User: The target is a hemolysin-type calcium-binding repeat-containing protein from Rhodobacterales.

Target sequence: MLHGSADDDLLLGEDGDDALHGGLDDDTLVGGAGEDTLFGGWGDDLLDGREDGVAEQDFLNGGGGEDNLVAGSEDIVTTGMGADNVIIGDWIMPGEEAQVYDFDPMEDRLIIVFDDQANASEPEITIARDGLDPDVSHILMNGEMIAAVHSALSMSINDLMIMTQSDAALFFGIGETATAA

Starting minibinder: QSFKEREKRRKKVIKEIEERIEKVKKEMPKKFKKEAKEIAKEILKLIKKLNLDEALFIFNEVKIVLKGLKKGQDSKIPFRIFKNARIIAEFLAQ

Backbone model:
Amino acid sequence: MLHGSADDDLLLGEDGDDALHGGLDDDTLVGGAGEDTLFGGWGDDLLDGREDGVAEQDFLNGGGGEDNLVAGSEDIVTTGMGADNVIIGDWIMPGEEAQVYDFDPMEDRLIIVFDDQANASEPEITIARDGLDPDVSHILMNGEMIAAVHSALSMSINDLMIMTQSDAALFFGIGETATAA
Amino acid sequence: QSFKEREKRRKKVIKEIEERIEKVKKEMPKKFKKEAKEIAKEILKLIKKLNLDEALFIFNEVKIVLKGLKKGQDSKIPFRIFKNARIIAEFLAQ
């Protein structure tokens, strides 16, 4: 288990299944390899569950405050308290969608990041309701599910923000890899 | 809120967590029930150490677990969230 101090901290889990706790201030937590638990604590935190292409399920919980939660393939995100950004993107492998729980479109935001460098146009983003659970919306990027979002309120395209990787790097300080924090 | 009012709310929240954990134990898929019972015991010990805000956080996590448990579904995800609620409770109780 790793614990941050009262100062803004950078916590790196690296290898193995890790549990990271940021503490009170604005922290950056990077899970790395393995099945990790990232808990921001209090403060405005950045949690990055992305990996270098190996799909291992991390758990991200922002805690209190306004957090940025970067989900990788198969990751489980619970936003916690406060107005949070859940960040997903084209790094999520087909069939390995992220699972976002307790999402509130009235206070939380879902941000979808795509790589703008390969002459790519903006991806087609669609939302489909789960056929069995009305509280679940599927977020599809170019027809591939990248997230299942559990929200008591219906989600629409207006509840999403689409962003280039270049802008995401500028606004959130995140790079193209899980270790780019 | 006064100290007395917050302590009254804290005790109520602890009771609410206890009630929901009993439901989690009942509704957890069979393959996870044994481990869920151990996790429940640990959470019930840890929440006694939590202040009101920390207890409210754990309460919300347990509600998320229950909402994710669907009859006839055998998903690992509600179990994983429950397991991580214990880890978060341990962080908070320290």
């Amino acid at each position: 288990m790793l614990h941050g101090s009262a100062d803004d901290d950078l916590l790196l889990g690296e290898d193995g299944d890790d549990a990271l706790h940021g503490g009170l201030d604005d922290d950056t937590l990077v899970g790395g390899a393995g099945e990790d638990t990232l808990f921001g604590g209090w403060g405005d935190d950045l949690l990055d569950g992305r990996e270098d292409g190996v799909a291992e399920q991390d758990f991200l919980n922002g805690g209190g405050g306004e957090d940025n939660l970067v989900a990788g393939s198969e990751d489980i995100v619970t936003t916690g308290m406060g107005a949070d950004n859940v960040i997903i993107g084209d790094w999520i492998m087909p069939g390995e969608e992220a699972q976002v729980y307790d999402f509130d479109p009235m206070e939380d935001r879902l941000i979808i990041v795509f790589d703008d460098q390969a002459n790519a146009s903006e991806p087609e983003i669609t939302i489909a309701r789960d056929g069995l659970d009305p509280d679940v919306s599927h977020i599809l990027m170019n027809g591939e599910m990248i997230a299942a979002v559990h929200s008591a309120l219906s989600m629409s395209i207006n509840d999403l923000m689409i962003m280039t990787q270049s802008d995401a790097a500028l606004f959130f300080g995140i790079g193209e890899t899980a270790t780019a924090a | 809120q006064s100290f007395k009012e917050r302590e009254k709310r804290r005790k109520k929240v602890i009771k609410e967590i206890e009630e929901r954990i009993e439901k989690v134990k009942k509704e957890m898929p069979k393959k996870f029930k044994k481990e869920a019972k151990e996790i429940a015991k640990e959470i019930l010990k840890l929440i006694k150490k939590l202040n009101l805000d920390e207890a409210l956080f754990i309460f919300n996590e347990v509600k998320i677990v229950l909402k994710g448990l669907k009859k006839g579904q055998d998903s690992k995800i509600p179990f994983r969230i429950f397991k991580n609620a214990r880890i978060i409770a341990e962080f908070l109780a320290q």

Reply: All structures and outcomes here are computed predictions, not experimental measurements.

User: I'm thinking about R80P in the binder's helix 4. R80 forms a salt bridge with target E35, hydrogen-bonds to the D36 and Q57 backbones, and rests against I76. Worth it?

Reply: Probably not; binding is predicted to fall. No reliable bound arrangement emerges. Proline cannot replace arginine's polar contacts and probably distorts the helix. The starting design remains the current lead.

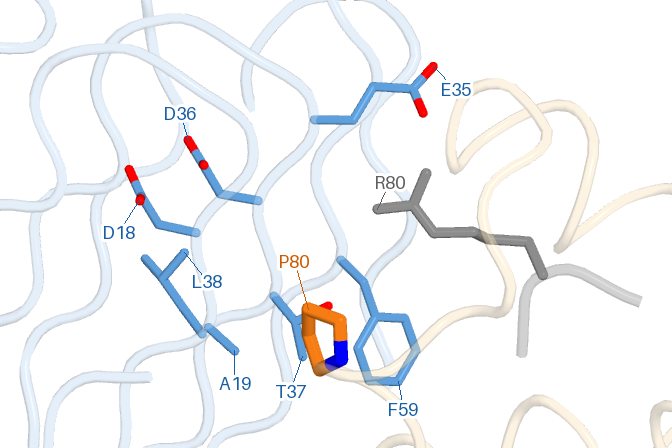
R80P is overlaid on the earlier pose, with the old side chain gray, the new one orange, and target residues including E35 and D36 blue. Only one of the repeated predictions is pictured each time, with dashes for its possible hydrogen bonds; the text counts only contacts that most of the models share.

User: In helix 3, binder L56 grazes target M81, while binder F57 contacts target F39, N61, G63 and M81. I'm worried L56P with F57Y might wreck binding. Should I be?

Reply: Yes, binding is predicted to worsen. The binder's placement becomes uncertain. Proline may disrupt the helix, or tyrosine's hydroxyl may fit poorly.

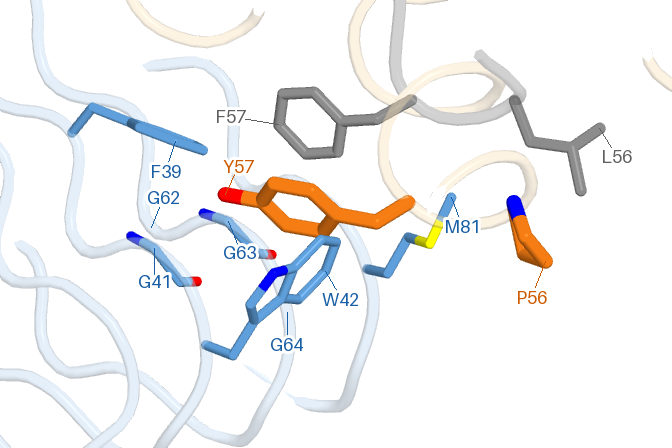
L56P and F57Y are overlaid on the earlier pose near target F39, W42 and M81.

User: In helix 4, binder I87 touches target T37, and binder F91 covers target M1, H3, A19, L20, H21 and F39. Tell me plainly whether I87R with F91M helps or harms binding.

Reply: Neither, really, by prediction, so neither edit is kept. Arginine adds a hydrogen bond to target T37, while methionine retains the patch except L20. Elsewhere, binder E54 and E61 reach target W42 and T78, respectively. Gains and losses may cancel.

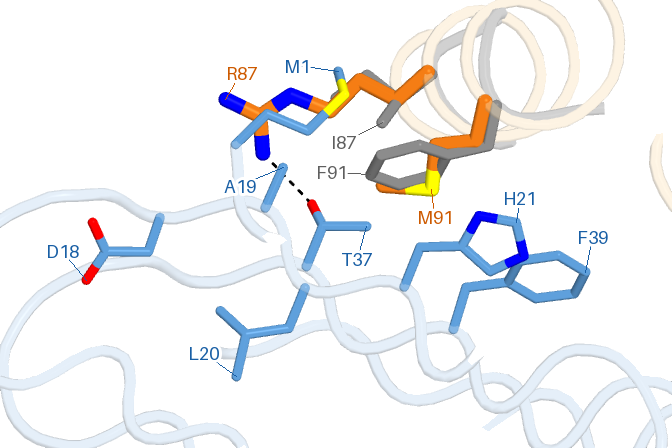
I87R and F91M appear beside target A19, H21, T37 and F39.

User: Binder I88 nestles against target F39, F59 and N61, and binder E90 touches target M1. Is I88T with E90Y expected to increase affinity?

Reply: No; a decrease is expected. There is no dependable pose to interpret. The smaller, polar threonine may suit the aromatic patch poorly, though the tyrosine could also be responsible.

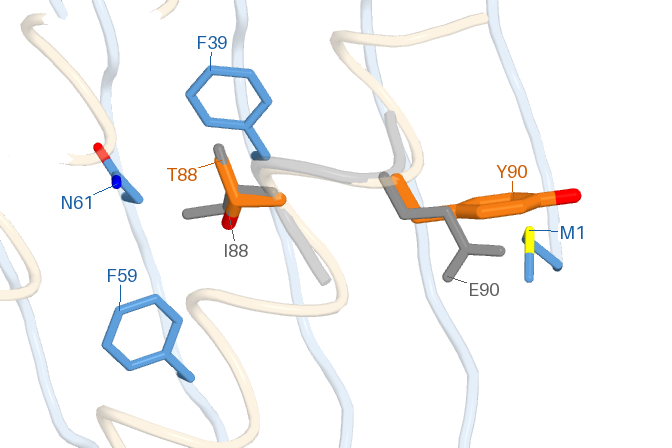
I88T and E90Y are shown with target M1, F39, F59 and N61.

User: What happens to binding when the binder carries E90Y with Q94L? E90 lies against target M1, and the binder's terminal Q94 hydrogen-bonds to target H3.

Reply: Binding probably deteriorates. The modelled complex is again uncertain. Leucine's side chain cannot make that hydrogen bond, which may matter. E90Y appears in both this pair and the previous one, making it suspect without isolating it.

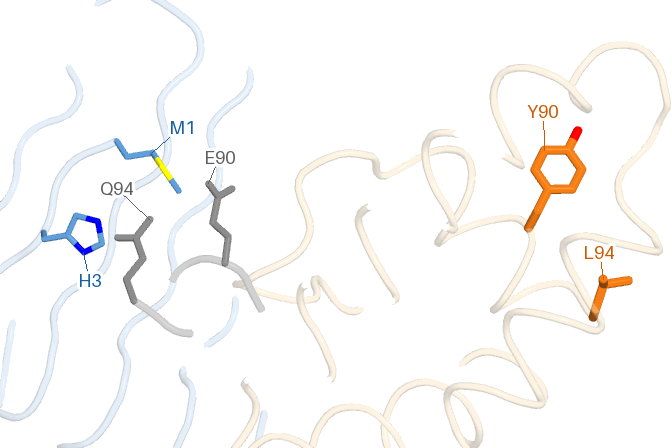
E90Y and Q94L are overlaid on the earlier pose near target M1 and H3.

User: I'm thinking about N84G with F91M in helix 4. Binder N84 hydrogen-bonds to target T37 and touches F59, while binder F91 covers the patch around target H21. Worth it?

Reply: Probably, yes. A gain in binding is predicted, and both edits enter the current lead. Glycine only skims target T37 and F59, while methionine keeps the whole patch. Binder E54 and F57 gain target W42, binder E61 bonds to target T78, and binder F57 leaves target N61. Less bulk may let the helices settle differently, but neither edit earns the credit alone.

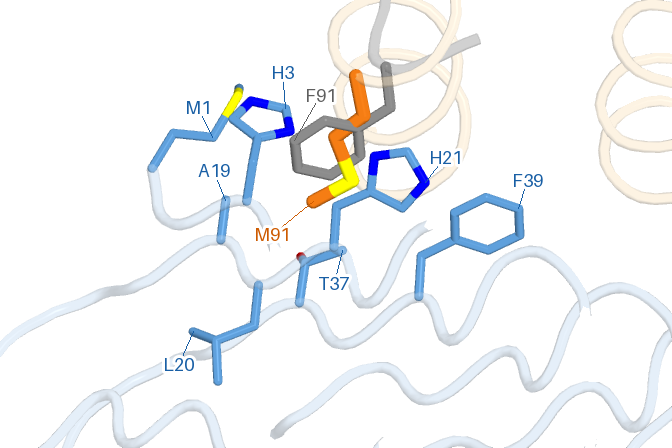
F91M is shown among target H3, A19, L20, H21 and F39.

User: Binder P78, in helix 4, has no lasting target contact. I'm worried P78M might wreck binding. Should I be?

Reply: No, it is predicted to enhance binding greatly, and joins the current lead. Methionine lies against target Y101, and binder Q73 gains a hydrogen bond to target D133. A flexible, nonpolar side chain likely suits the aromatic ring, and removing proline may also steady the helix.

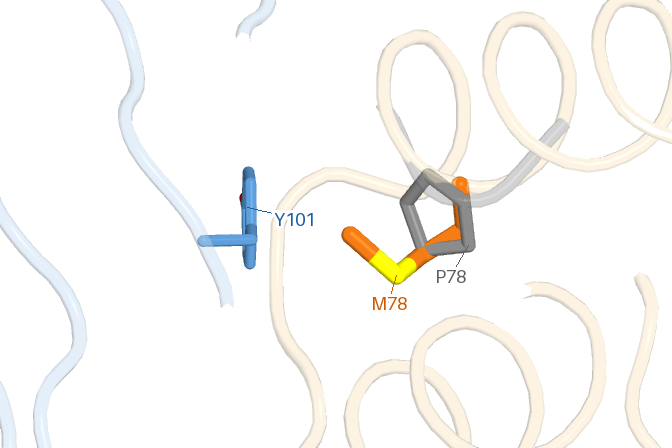
P78M is shown beside target Y101.

User: Binder G84 now just brushes target F59, and binder M91 covers target M1, H3, A19, L20, H21 and F39. Tell me plainly whether G84F with M91E helps or harms binding.

Reply: Harms, and severely, in the prediction. No trustworthy pose results. Phenylalanine may crowd a close approach between the proteins, while glutamate would put charge on a largely nonpolar patch.

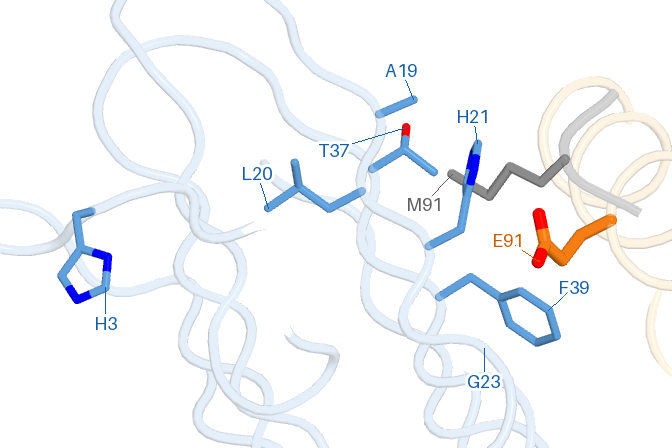
M91E appears with target A19, L20, H21 and F39.

User: In helix 3, binder E61 hydrogen-bonds to target N61 and T78 and leans on the latter; binder K70 currently has no stable partner. Is E61D with K70E expected to increase affinity?

Reply: Yes, an increase is expected, and the current lead takes both edits. The shorter aspartate keeps both hydrogen bonds without leaning on target T78, while binder E70 makes no persistent contact. These contacts don't explain the gain.

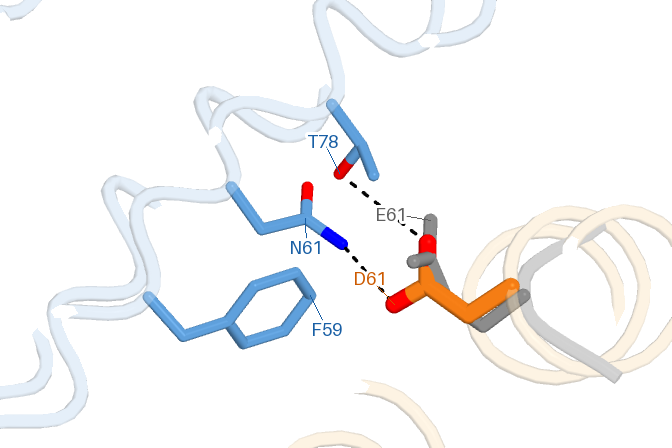
E61D is shown with target F59, N61 and T78.

User: What happens to binding when the binder carries I77W? I77, in helix 4, sits against target I76, Q99 and Y101.

Reply: Binding is predicted to deteriorate. Tryptophan keeps target I76 and Q99 but loses Y101, suggesting that its broad ring fits less well than branched isoleucine.

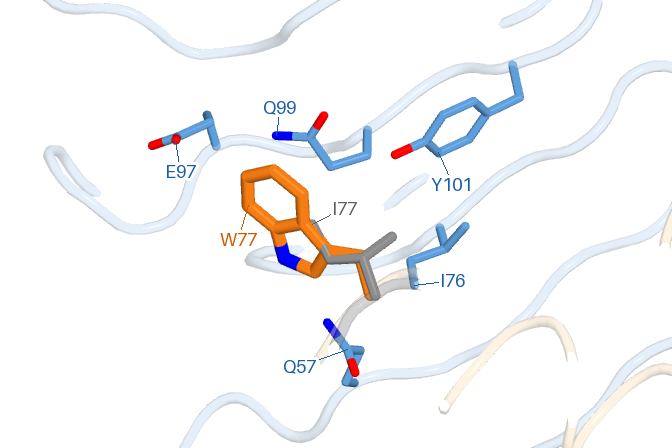
I77W appears beside target I76, Q99 and Y101.

User: I'm thinking about K83G with M91W. Binder K83 forms a salt bridge with target E35, and binder M91 contacts target H3, A19, L20, H21 and F39. Worth it?

Reply: Probably not; binding is predicted to fall sharply. Glycine loses the bridge, and tryptophan loses target H3 and F39. Binder R80 also abandons target E35 while gaining F59, and binder E54 leaves target W42. Lost charge pairing and an oversized ring may both contribute.

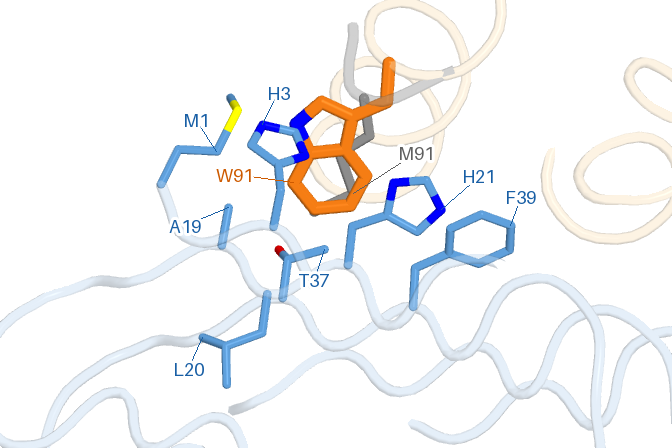
M91W is shown among target H3, A19, L20, H21 and F39.

User: Binder N60, in helix 3, currently has no consistent target contact, and binder K76, in helix 4, grazes target Q57. I'm worried N60M with K76Y might wreck binding. Should I be?

Reply: Yes, binding is predicted to worsen greatly. Methionine reaches target G80 and M81, and tyrosine brushes E35 and Q57, so the contacts don't account for the drop. Removing a positive charge near an acidic surface is one possible cause.

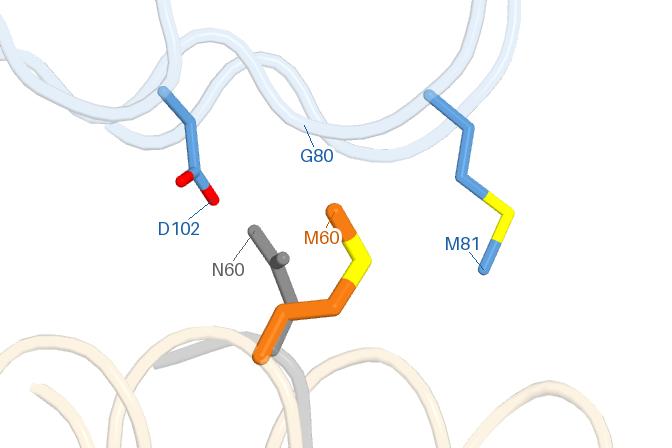
N60M appears near target G80, M81 and D102.

User: Binder I64, in helix 3, meets target T78, Y101 and D102, and binder I87 touches target T37. Tell me plainly whether I64E with I87M helps or harms binding.

Reply: Harms, according to the prediction. Glutamate retains only target Y101, methionine adds target A19, and binder Q73 loses a hydrogen bond to target H150. Replacing nonpolar packing with negative charge beside target D102 is a plausible cause, though not isolated.

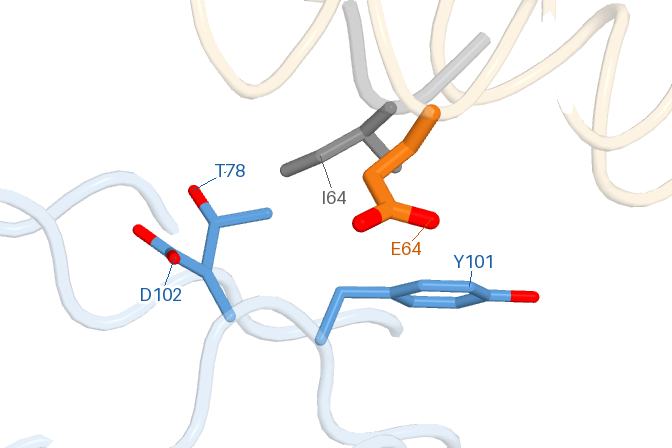
I64E is shown with target T78, Y101 and D102.

User: Binder R80 bridges to target E35, touches I76, and hydrogen-bonds to T37 and the D36 and Q57 backbones. Binder I88 contacts target T37, F39, F59 and N61. Is R80K with I88V expected to increase affinity?

Reply: No; a large decrease is expected. Lysine still engages target E35, Q57 and I76 but loses the backbone and T37 bonds. Valine reaches only target F39, and binder K83 loses its salt bridge. Conservative as they look, these edits probably sacrifice arginine's spread of hydrogen-bond donors and isoleucine's reach.

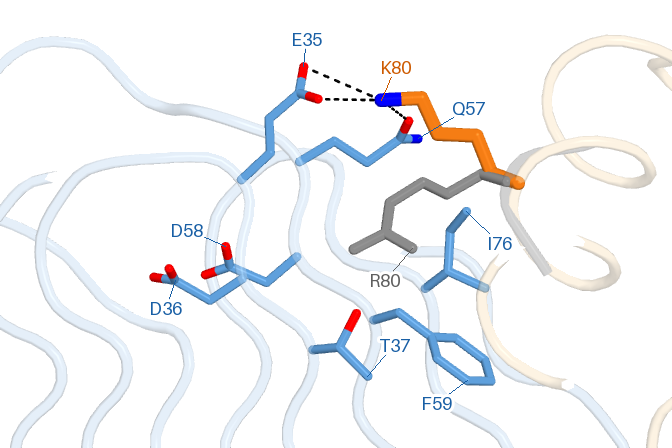
R80K appears among target E35, D36, T37 and Q57.

User: What happens to binding when the binder carries I77L with I81W? I77 touches target I76, Q99 and Y101, while binder I81, a helical turn along, touches target F59, I76 and Y101.

Reply: Predicted binding deteriorates steeply. Leucine keeps only target I76, while tryptophan adds T78. Binder F57, I64 and Q73 lose target G64, T78 and H150, respectively. The large ring may push neighboring side chains away, and leucine's different branching may also cost packing.

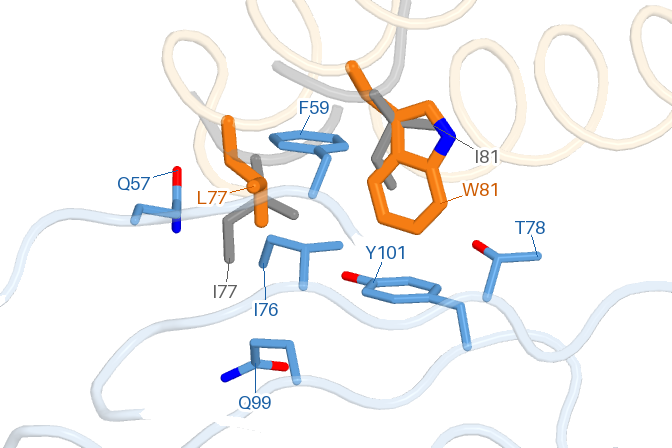
I77L and I81W are shown with target F59, I76, T78 and Y101.

User: I'm thinking about E54V in helix 3, where binder E54 rests against target W42. Worth it?

Reply: Probably not; binding is predicted to fall. Valine makes no lasting contact, perhaps because it is too short. Binder M91 and L92 lose target F39 and W42, respectively, although binder D61 and R80 gain packing against target T78 and F59.

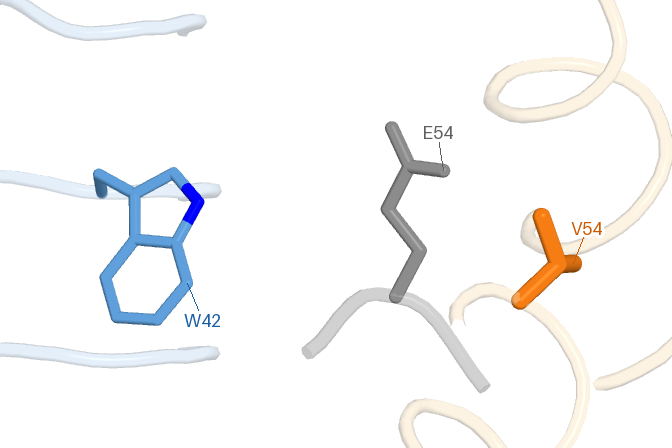
E54V is shown near target W42.

User: Which design comes out best, and what does this target want from a binder?

Reply: The current lead, carrying E61D, K70E, P78M, N84G and F91M, is predicted to bind far better than the start, with a confidently modelled interface.

Final sequence: QSFKEREKRRKKVIKEIEERIEKVKKEMPKKFKKEAKEIAKEILKLIKKLNLDEALFIFNDVKIVLKGLEKGQDSKIMFRIFKGARIIAEMLAQ

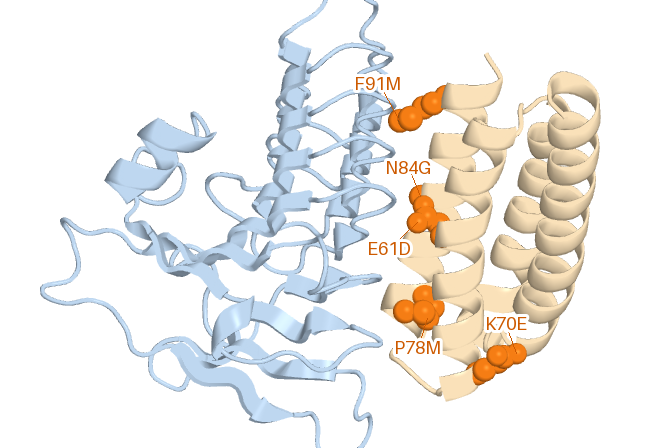
The whole final complex shows the target in pale blue and the binder in pale orange, with side chains that differ from the start as orange spheres.

The predictions favor two helices laying closely fitted nonpolar side chains across the target's strands. Binder I64, I77, M78 and I81 gather around target Y101, with I81 also reaching target F59. Binder F57, I88, M91 and L92 surround target F39. The clearest single gain is methionine replacing proline at binder position 78.

Around that core, they favor keeping binder R80 for its hydrogen bonds and, with K83, its pairing with target E35. Binder D61 bonds to target N61 and T78, and binder E54 reaches target W42. Binder K67 and K71 meet the target's acidic D133 and D135 loop, and binder Q73 bonds to target D133 and H150, though no trial edits those three positions.

The predictions disfavor tryptophan at binder position 77, proline at 80 and valine at 54. Paired edits suggest, less certainly, avoiding large rings at 81 and 84, tryptophan at 91, glutamate at 64 or 91, and smaller side chains at 88.